Substitutions in a minibinder against an Enterobacteriaceae acetyltransferase family protein

The target, an acetyltransferase family protein from Enterobacteriaceae or possibly one domain of it, has this sequence: MGHLTIDVQQRPRRSHVADFGICVDSRWKNRGVASALMREMIEMCDNWLRVDRIELTVFVDNAPAIKVYKKFGFEIEGTGKKYALRNGEYVDAYYMARVK

The starting minibinder has 82 residues: SHRRRLYLYNLAAFGDTPAERRRRAREIKRELRRVLRDVPLSRAQERALRDVLRRLDRIKDPNDPELARLILRAQMLIQIAQ

Predicted complex (target, then binder):
């Protein structure tokens, strides 16, 4: 099952910020679903949710995802070193954001 | 501590077959009509919900590429309204 989540921060000084999450079922992989969800997420943030900044993290070796995010206006703002464990080894992640 | 406000968009609601897509389109239109009837809405919200409903009513082909986009938009706008 696939999900898109938009998690809008409620603290007064960060209420213009949302965290983005997407998980796409393998049955819908390669069907344009991720792009369609990205477009609708951005539309909702820009026009309905009072969100000016969308943040995400992505493992540095996920070049396909990073290319999609850059297509939709996300830029790398930093690197989290040893961000997570994957198969017993540390992996870094990029902090990316889209700012309207 | 402040709560985060979560908006969830469920891909399973779209459907894999023409029959499932027709059913989902009928369900979301019904839900749109209910929200338009029962939920206090801003002028902008009312216009957006009516626009999606109008566009969904025009789509007769369950394979129309716009159908998935409109169902997704409707789900999100309904959540925002409630």
């Amino acid at each position: 099952m696939g999900h898109l989540t938009i998690d809008v921060q409620q603290r007064p000084r960060r209420s213009h910020v949302a965290d983005f999450g997407i998980c796409v079922d393998s049955r819908w992989k390669n069907r344009g679903v991720a792009s369609a969800l990205m477009r609708e997420m951005i539309e909702m943030c820009d026009n309905w949710l009072r969100v000016d900044r969308i943040e995400l993290t992505v493992f540095v070796d996920n070049a396909p995802a990073i290319k999609v995010y850059k297509k939709f206006g996300f830029e790398i703002e930093g690197t989290g070193k040893k961000y997570a464990l994957r198969n017993g080894e540390y992996v870094d992640a990029y902090y990316m954001a889209r700012v309207k | 501590s402040h709560r985060r406000r979560l908006y969830l968009y469920n891909l399973a609601a779209f459907g894999d077959t023409p029959a499932e897509r027709r059913r989902r389109a009928r369900e979301i239109k019904r839900e749109l009509r209910r929200v338009l009837r029962d939920v206090p809405l801003s002028r902008a919200q009312e216009r957006a919900l009516r626009d999606v409903l109008r566009r969904l009513d025009r789509i007769k082909d369950p394979n129309d590429p716009e159908l998935a986009r409109l169902i997704l938009r409707a789900q999100m706008l309904i959540q925002i309204a409630q």

The site combines the target's N-terminal strand with a helix carrying nonpolar Leu37, Met44 and Trp48 and acidic Glu40. The binder pairs its first strand with the target's strand and rests its second and third helices against the target's helix. Every structure and outcome here is computed rather than measured. Each round modifies the current lead, the best design so far.

Round 1 puts arginine in place of Ala44 in the binder's second helix, and the prediction places it above the starting design. Alanine only rests against target Trp48, whereas the longer arginine also reaches the backbone of target Asn47 with a hydrogen bond, a plausible source of the gain. The binder also shifts, rearranging its strand pairing. Arg44 is carried forward.

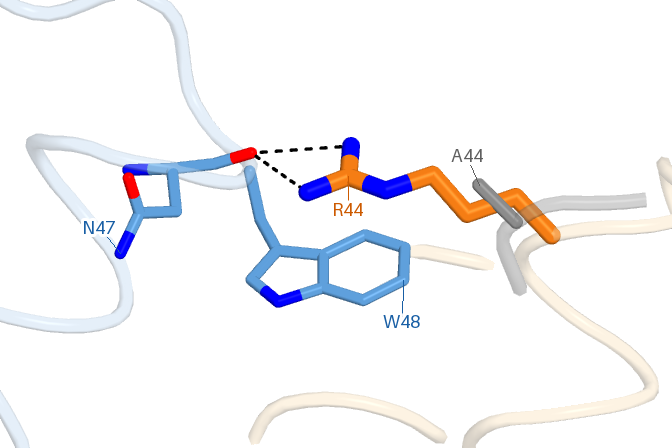
Arginine (orange) in place of binder Ala44 (gray), with target Asn47 and Trp48 (blue). Here and below, any dashes link polar atoms that lie close in one sampled model; the discussion ignores those that don't recur across predictions.

In round 2, glutamate in place of binder Arg44 is predicted to weaken binding. Contact with target Trp48 survives, but the bond to target Asn47 goes, probably because a carboxylate cannot donate a hydrogen bond to a backbone carbonyl. Arg44 stays.

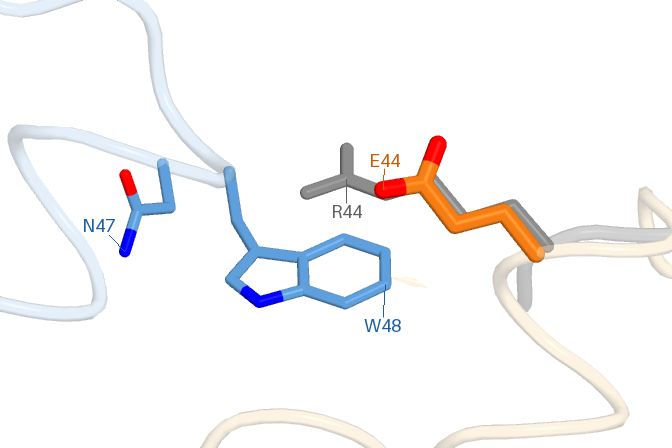
Glutamate in place of binder Arg44, with target Asn47 and Trp48.

Given phenylalanine in place of Leu8 in round 3, the binder is expected to bind about equally well. This strand position exchanges packing against target Leu4 and Ile6, and a backbone bond to Leu4, for contact with target Thr5. New contacts from the binder's third helix may compensate. Leu8 remains.

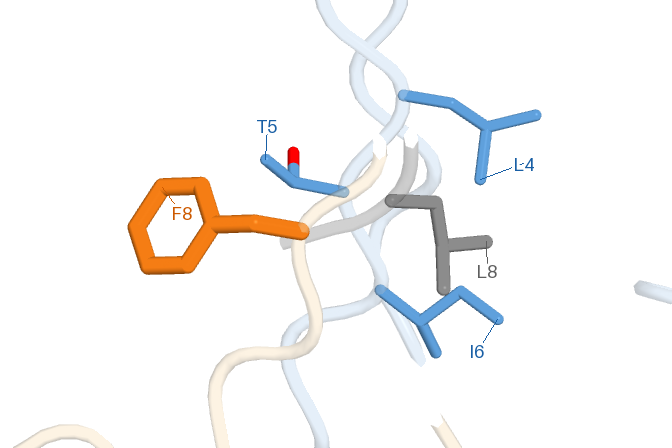
Phenylalanine in place of binder Leu8, with target Leu4, Thr5 and Ile6.

With phenylalanine in place of binder Asn10 in round 4, predicted binding improves. Asparagine, in the loop after the strand, only grazes target Gly2. Phenylalanine makes a backbone hydrogen bond with that glycine and covers target Val33, Ala36 and Leu37. Burying this nonpolar patch probably explains the gain, and Phe10 joins the current lead.

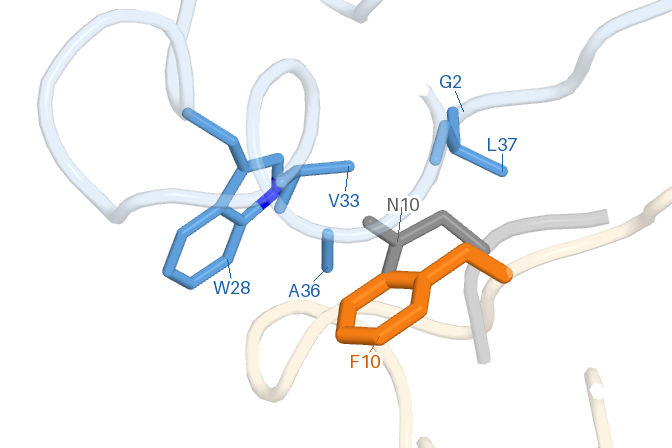
Phenylalanine in place of binder Asn10, with target Gly2, Trp28, Val33, Ala36 and Leu37.

When the binder takes valine in place of Met76 in round 5, the complex is predicted to form less readily. This third-helix position keeps target Met44 but trades target Ile6 for Leu49. The binder shifts and loses backbone bonds to target Val8 and Gln10, so poorer strand pairing may be the cost. Valine is dropped.

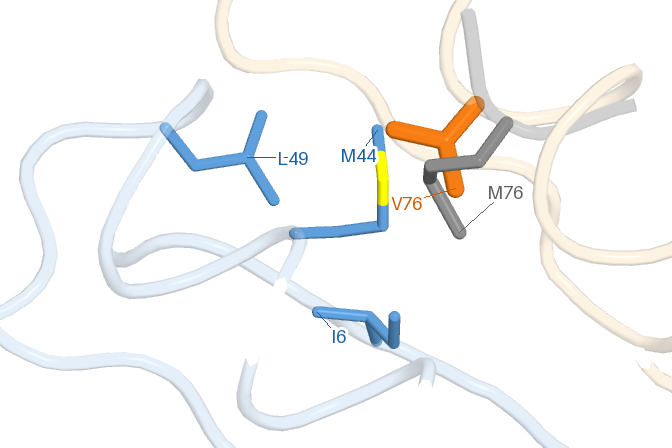
Valine in place of binder Met76, with target Ile6, Met44 and Leu49.

In round 6, aspartate in place of binder Tyr7 and glycine in place of binder Met76 together enhance predicted affinity. Where tyrosine leans on target Thr5, aspartate hydrogen-bonds to target His3 and Thr5, which seems to suit these polar strand residues. Glycine gives up target Ile6 and scarcely reaches target Met44. Neither substitution can be credited alone, and both are kept.

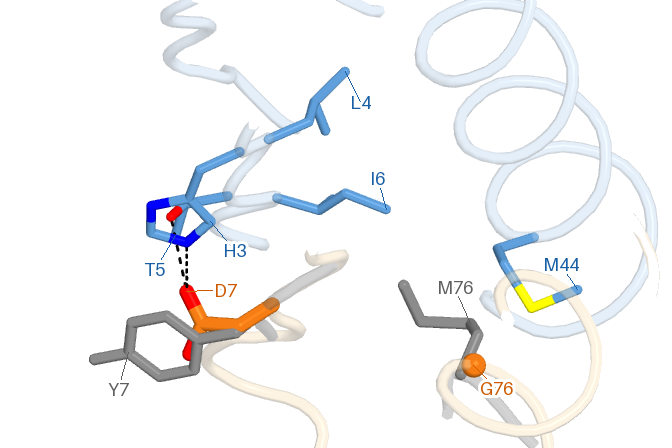
Aspartate and glycine in place of binder Tyr7 and Met76, with target His3, Thr5, Ile6 and Met44.

Round 7 tries asparagine in place of binder Asp16, which computation puts roughly level with the current lead. This loop residue goes from brushing target Trp28 to having no consistent contact, so its charge appears to matter little. Asp16 stays.

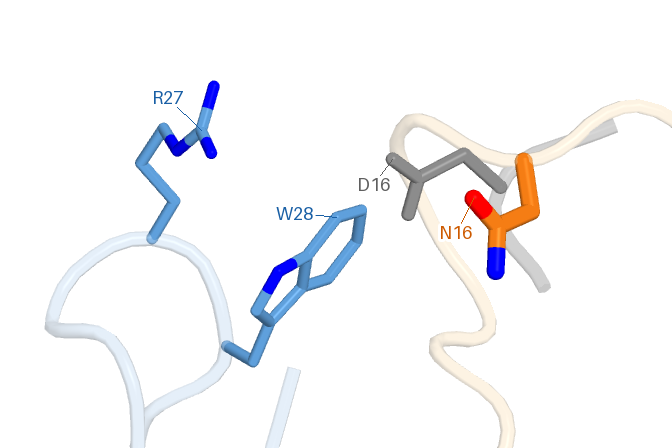
Asparagine in place of binder Asp16, with target Arg27 and Trp28.

In round 8, tyrosine in place of binder Arg5 and isoleucine in place of binder Gln45 are predicted to weaken binding greatly. On the strand, arginine's packing against target Thr5 gives way to glancing contacts with Thr5 and Ile6. On the second helix, isoleucine settles against target Trp48, which glutamine hardly reaches. The strand loss may outweigh that gain, though the effects cannot be separated. Both are discarded.

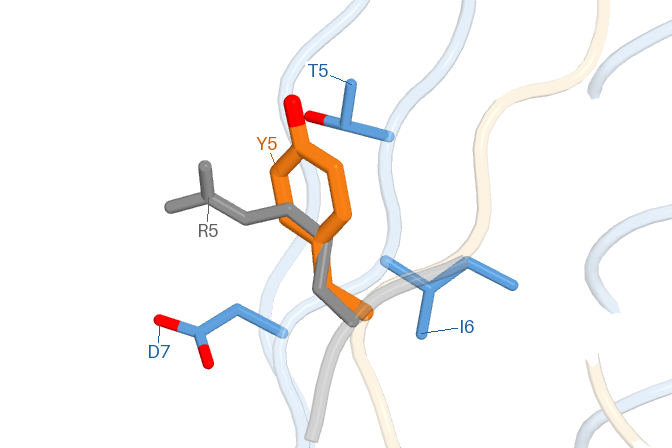
Tyrosine in place of binder Arg5, with target Thr5, Ile6 and Asp7.

Given tyrosine in place of Arg44 and phenylalanine in place of Leu77 in round 9, the binder is expected to bind far worse. Tyrosine hydrogen-bonds to target Glu43 and Asn47 but lacks arginine's packing against target Trp48. Phenylalanine, on the third helix, meets target Met44 and Trp48 just as leucine does. A few contacts disappear elsewhere, but nothing clearly explains so large a drop. Neither is kept.

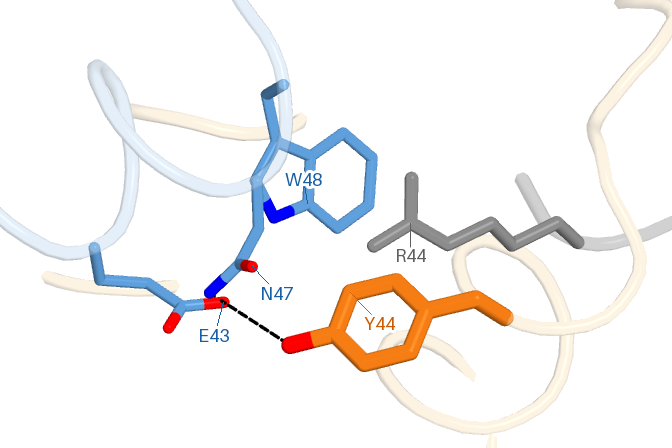
Tyrosine in place of binder Arg44, with target Glu43, Asn47 and Trp48.

With tyrosine in place of binder Leu11 in round 10, modelled binding holds about steady. This loop position loses its contact with target Met1, which suggests that the contact contributes little. Leu11 remains.

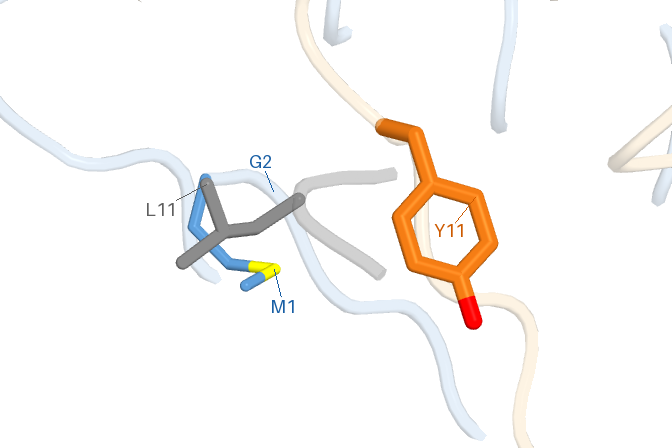
Tyrosine in place of binder Leu11, with target Met1 and Gly2.

When the binder takes valine in place of Phe10 in round 11, the complex is predicted to form less readily. Valine retains the backbone bond to target Gly2 and touches target Val33 and Leu37, but no longer packs against Gly2 or Ala36. The patch apparently rewards the ring's wider coverage, and Phe10 stays.

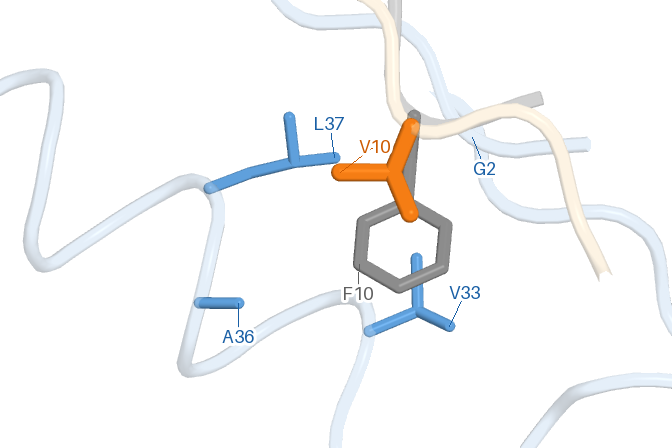
Valine in place of binder Phe10, with target Gly2, Val33, Ala36 and Leu37.

In round 12, phenylalanine in place of binder Gly76 sharply reduces predicted affinity. Where glycine makes almost no contact, the ring reaches target Met44, Trp48 and Leu49, but binder Leu8, Leu77 and Ile80 each lose a contact. The added bulk may crowd out its neighbours. Gly76 is retained.

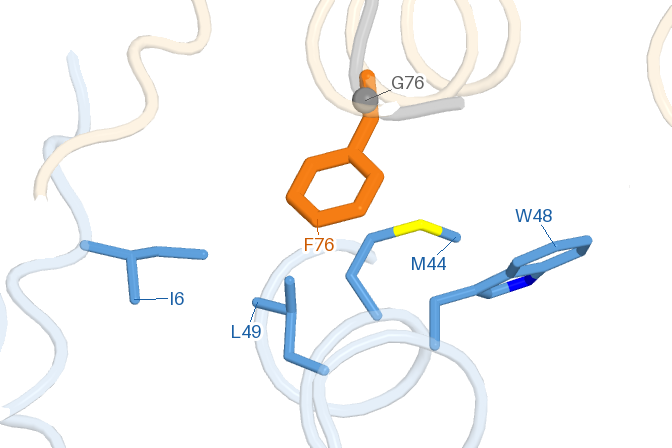
Phenylalanine in place of binder Gly76, with target Ile6, Met44, Trp48 and Leu49.

Round 13 tries phenylalanine in place of binder Leu6, and the prediction ranks it above the current lead. This strand residue keeps its backbone bond to target Ile6 and its packing against target Ile6, Met44 and Leu49, and adds target Val8. The ring probably fills the nonpolar space between the target's strand and helix more completely. Phe6 is adopted.

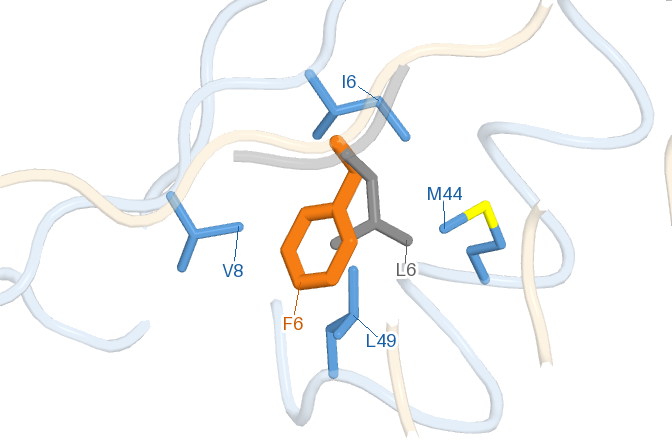
Phenylalanine in place of binder Leu6, with target Ile6, Val8, Met44 and Leu49.

In round 14, glutamate in place of binder Leu72 and arginine in place of binder Leu77 are predicted to weaken binding severely. Both lie on the third helix. Glutamate loses target Ala36 and Leu37 and sits against the like-charged target Glu40, while arginine keeps target Trp48 and adds a salt bridge to target Glu43. Lost packing and repulsion may dominate, but neither substitution is tested alone. Both leucines stay.

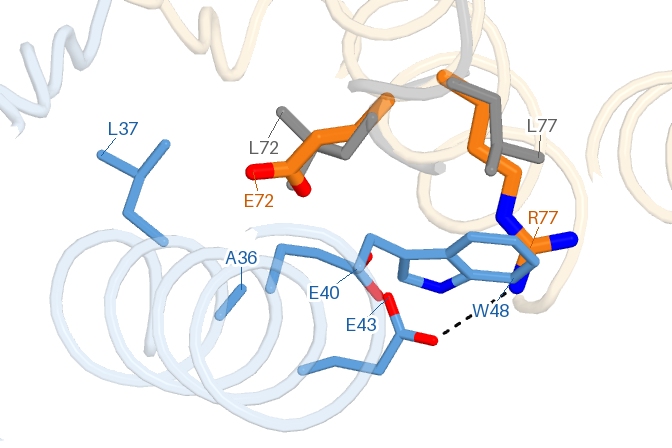
Glutamate and arginine in place of binder Leu72 and Leu77, with target Ala36, Leu37, Glu40, Glu43 and Trp48.

Given isoleucine in place of Arg5 and leucine in place of Arg44 in round 15, the binder is expected to bind much worse. Isoleucine loses target Thr5 and only skims target Ile6. Leucine keeps target Trp48, but its side chain cannot hydrogen-bond to target Asn47. Binder His2 also loses its backbone bond to target Gln10. Any of these losses could contribute, and the pair is dropped.

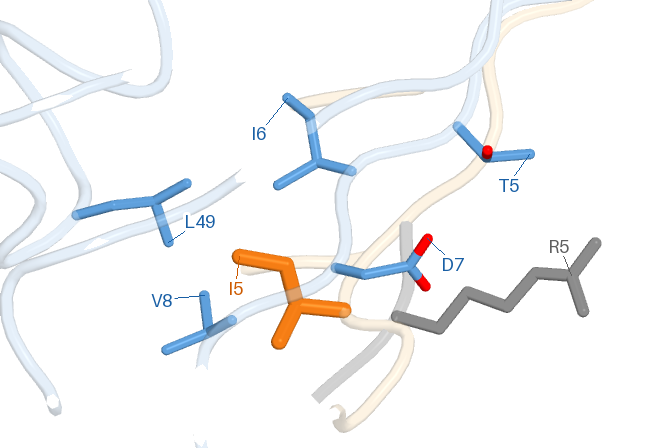
Isoleucine in place of binder Arg5, with target Thr5, Ile6, Asp7, Val8 and Leu49.

With tyrosine in place of binder Arg3 and proline in place of binder Ala12 in round 16, computed binding stays about the same. On the strand, tyrosine keeps target Asp7 and adds target Gln9. In the loop, proline touches target Trp28 as alanine does. Neither is carried forward.

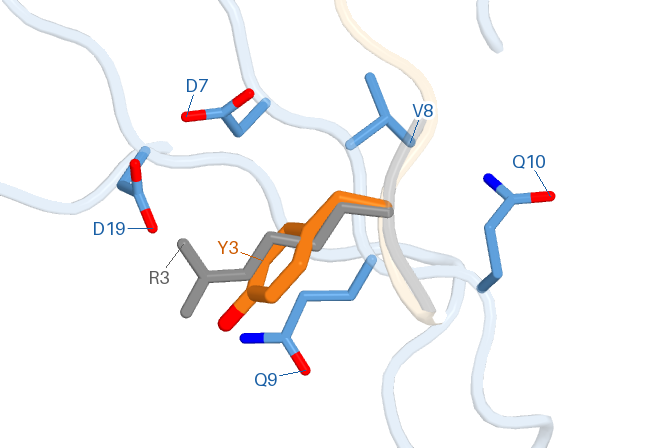
Tyrosine in place of binder Arg3, with target Asp7, Val8, Gln9, Gln10 and Asp19.

When the binder takes only tyrosine in place of Arg3 in round 17, the complex is predicted to form about as readily. Tyrosine again adds target Gln9, and binder Arg5 gains a salt bridge to target Asp7, so extra contacts need not bring a predicted benefit. Arg3 stays.

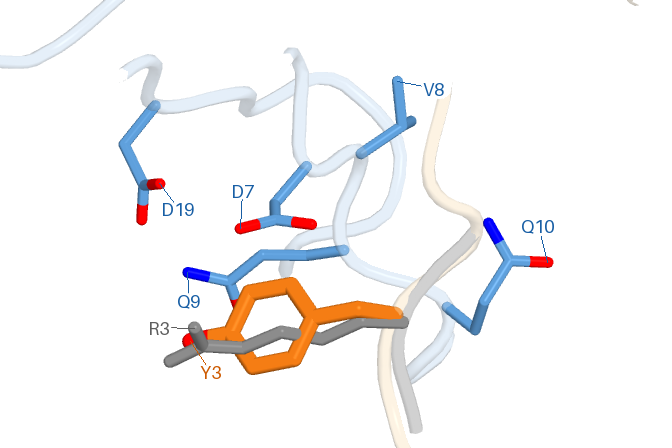
Tyrosine in place of binder Arg3, shown with target Asp7 through Gln10 and Asp19.

The best design overall comes from round 13, carries Phe6, Asp7, Phe10, Arg44 and Gly76, and is predicted to bind far better than the start, with a confidently modelled interface: SHRRRFDLYFLAAFGDTPAERRRRAREIKRELRRVLRDVPLSRRQERALRDVLRRLDRIKDPNDPELARLILRAQGLIQIAQ

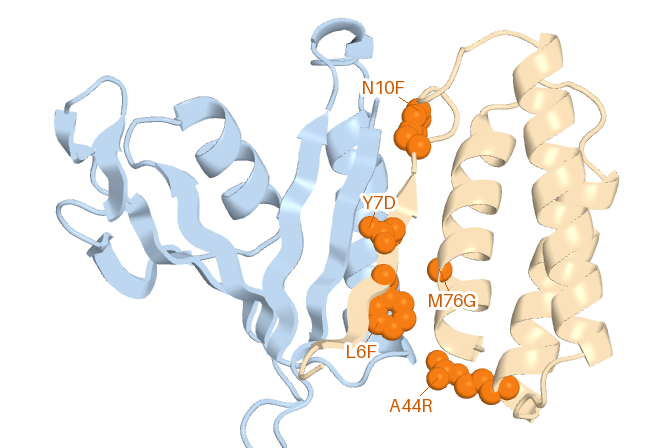
The whole final complex, with the target pale blue, the binder pale orange and side chains that differ from the start as orange spheres.

The predictions favor a binder whose residues 2, 4, 6, 8 and 10 pair through the backbone with target Gln10, Val8, Ile6, Leu4 and Gly2. They favor large nonpolar side chains at binder positions 6 and 10, where phenylalanine outperforms leucine and valine respectively, and arginine at 44 to engage target Asn47 and Trp48. A hydrogen-bonding aspartate at binder position 7 and glycine at 76 are supported as a pair. Binder Leu72, Leu77 and Ile80 supply nonpolar packing along the target helix, while binder Arg73 forms a salt bridge with target Glu40.

On the binder, the predictions argue against valine or phenylalanine at 76 and glutamate at 44. Replacing Arg5, Leu72 or Leu77 also looks risky, although that evidence comes only from paired substitutions. The changes tried at binder positions 3, 8, 11, 12 and 16 make little predicted difference.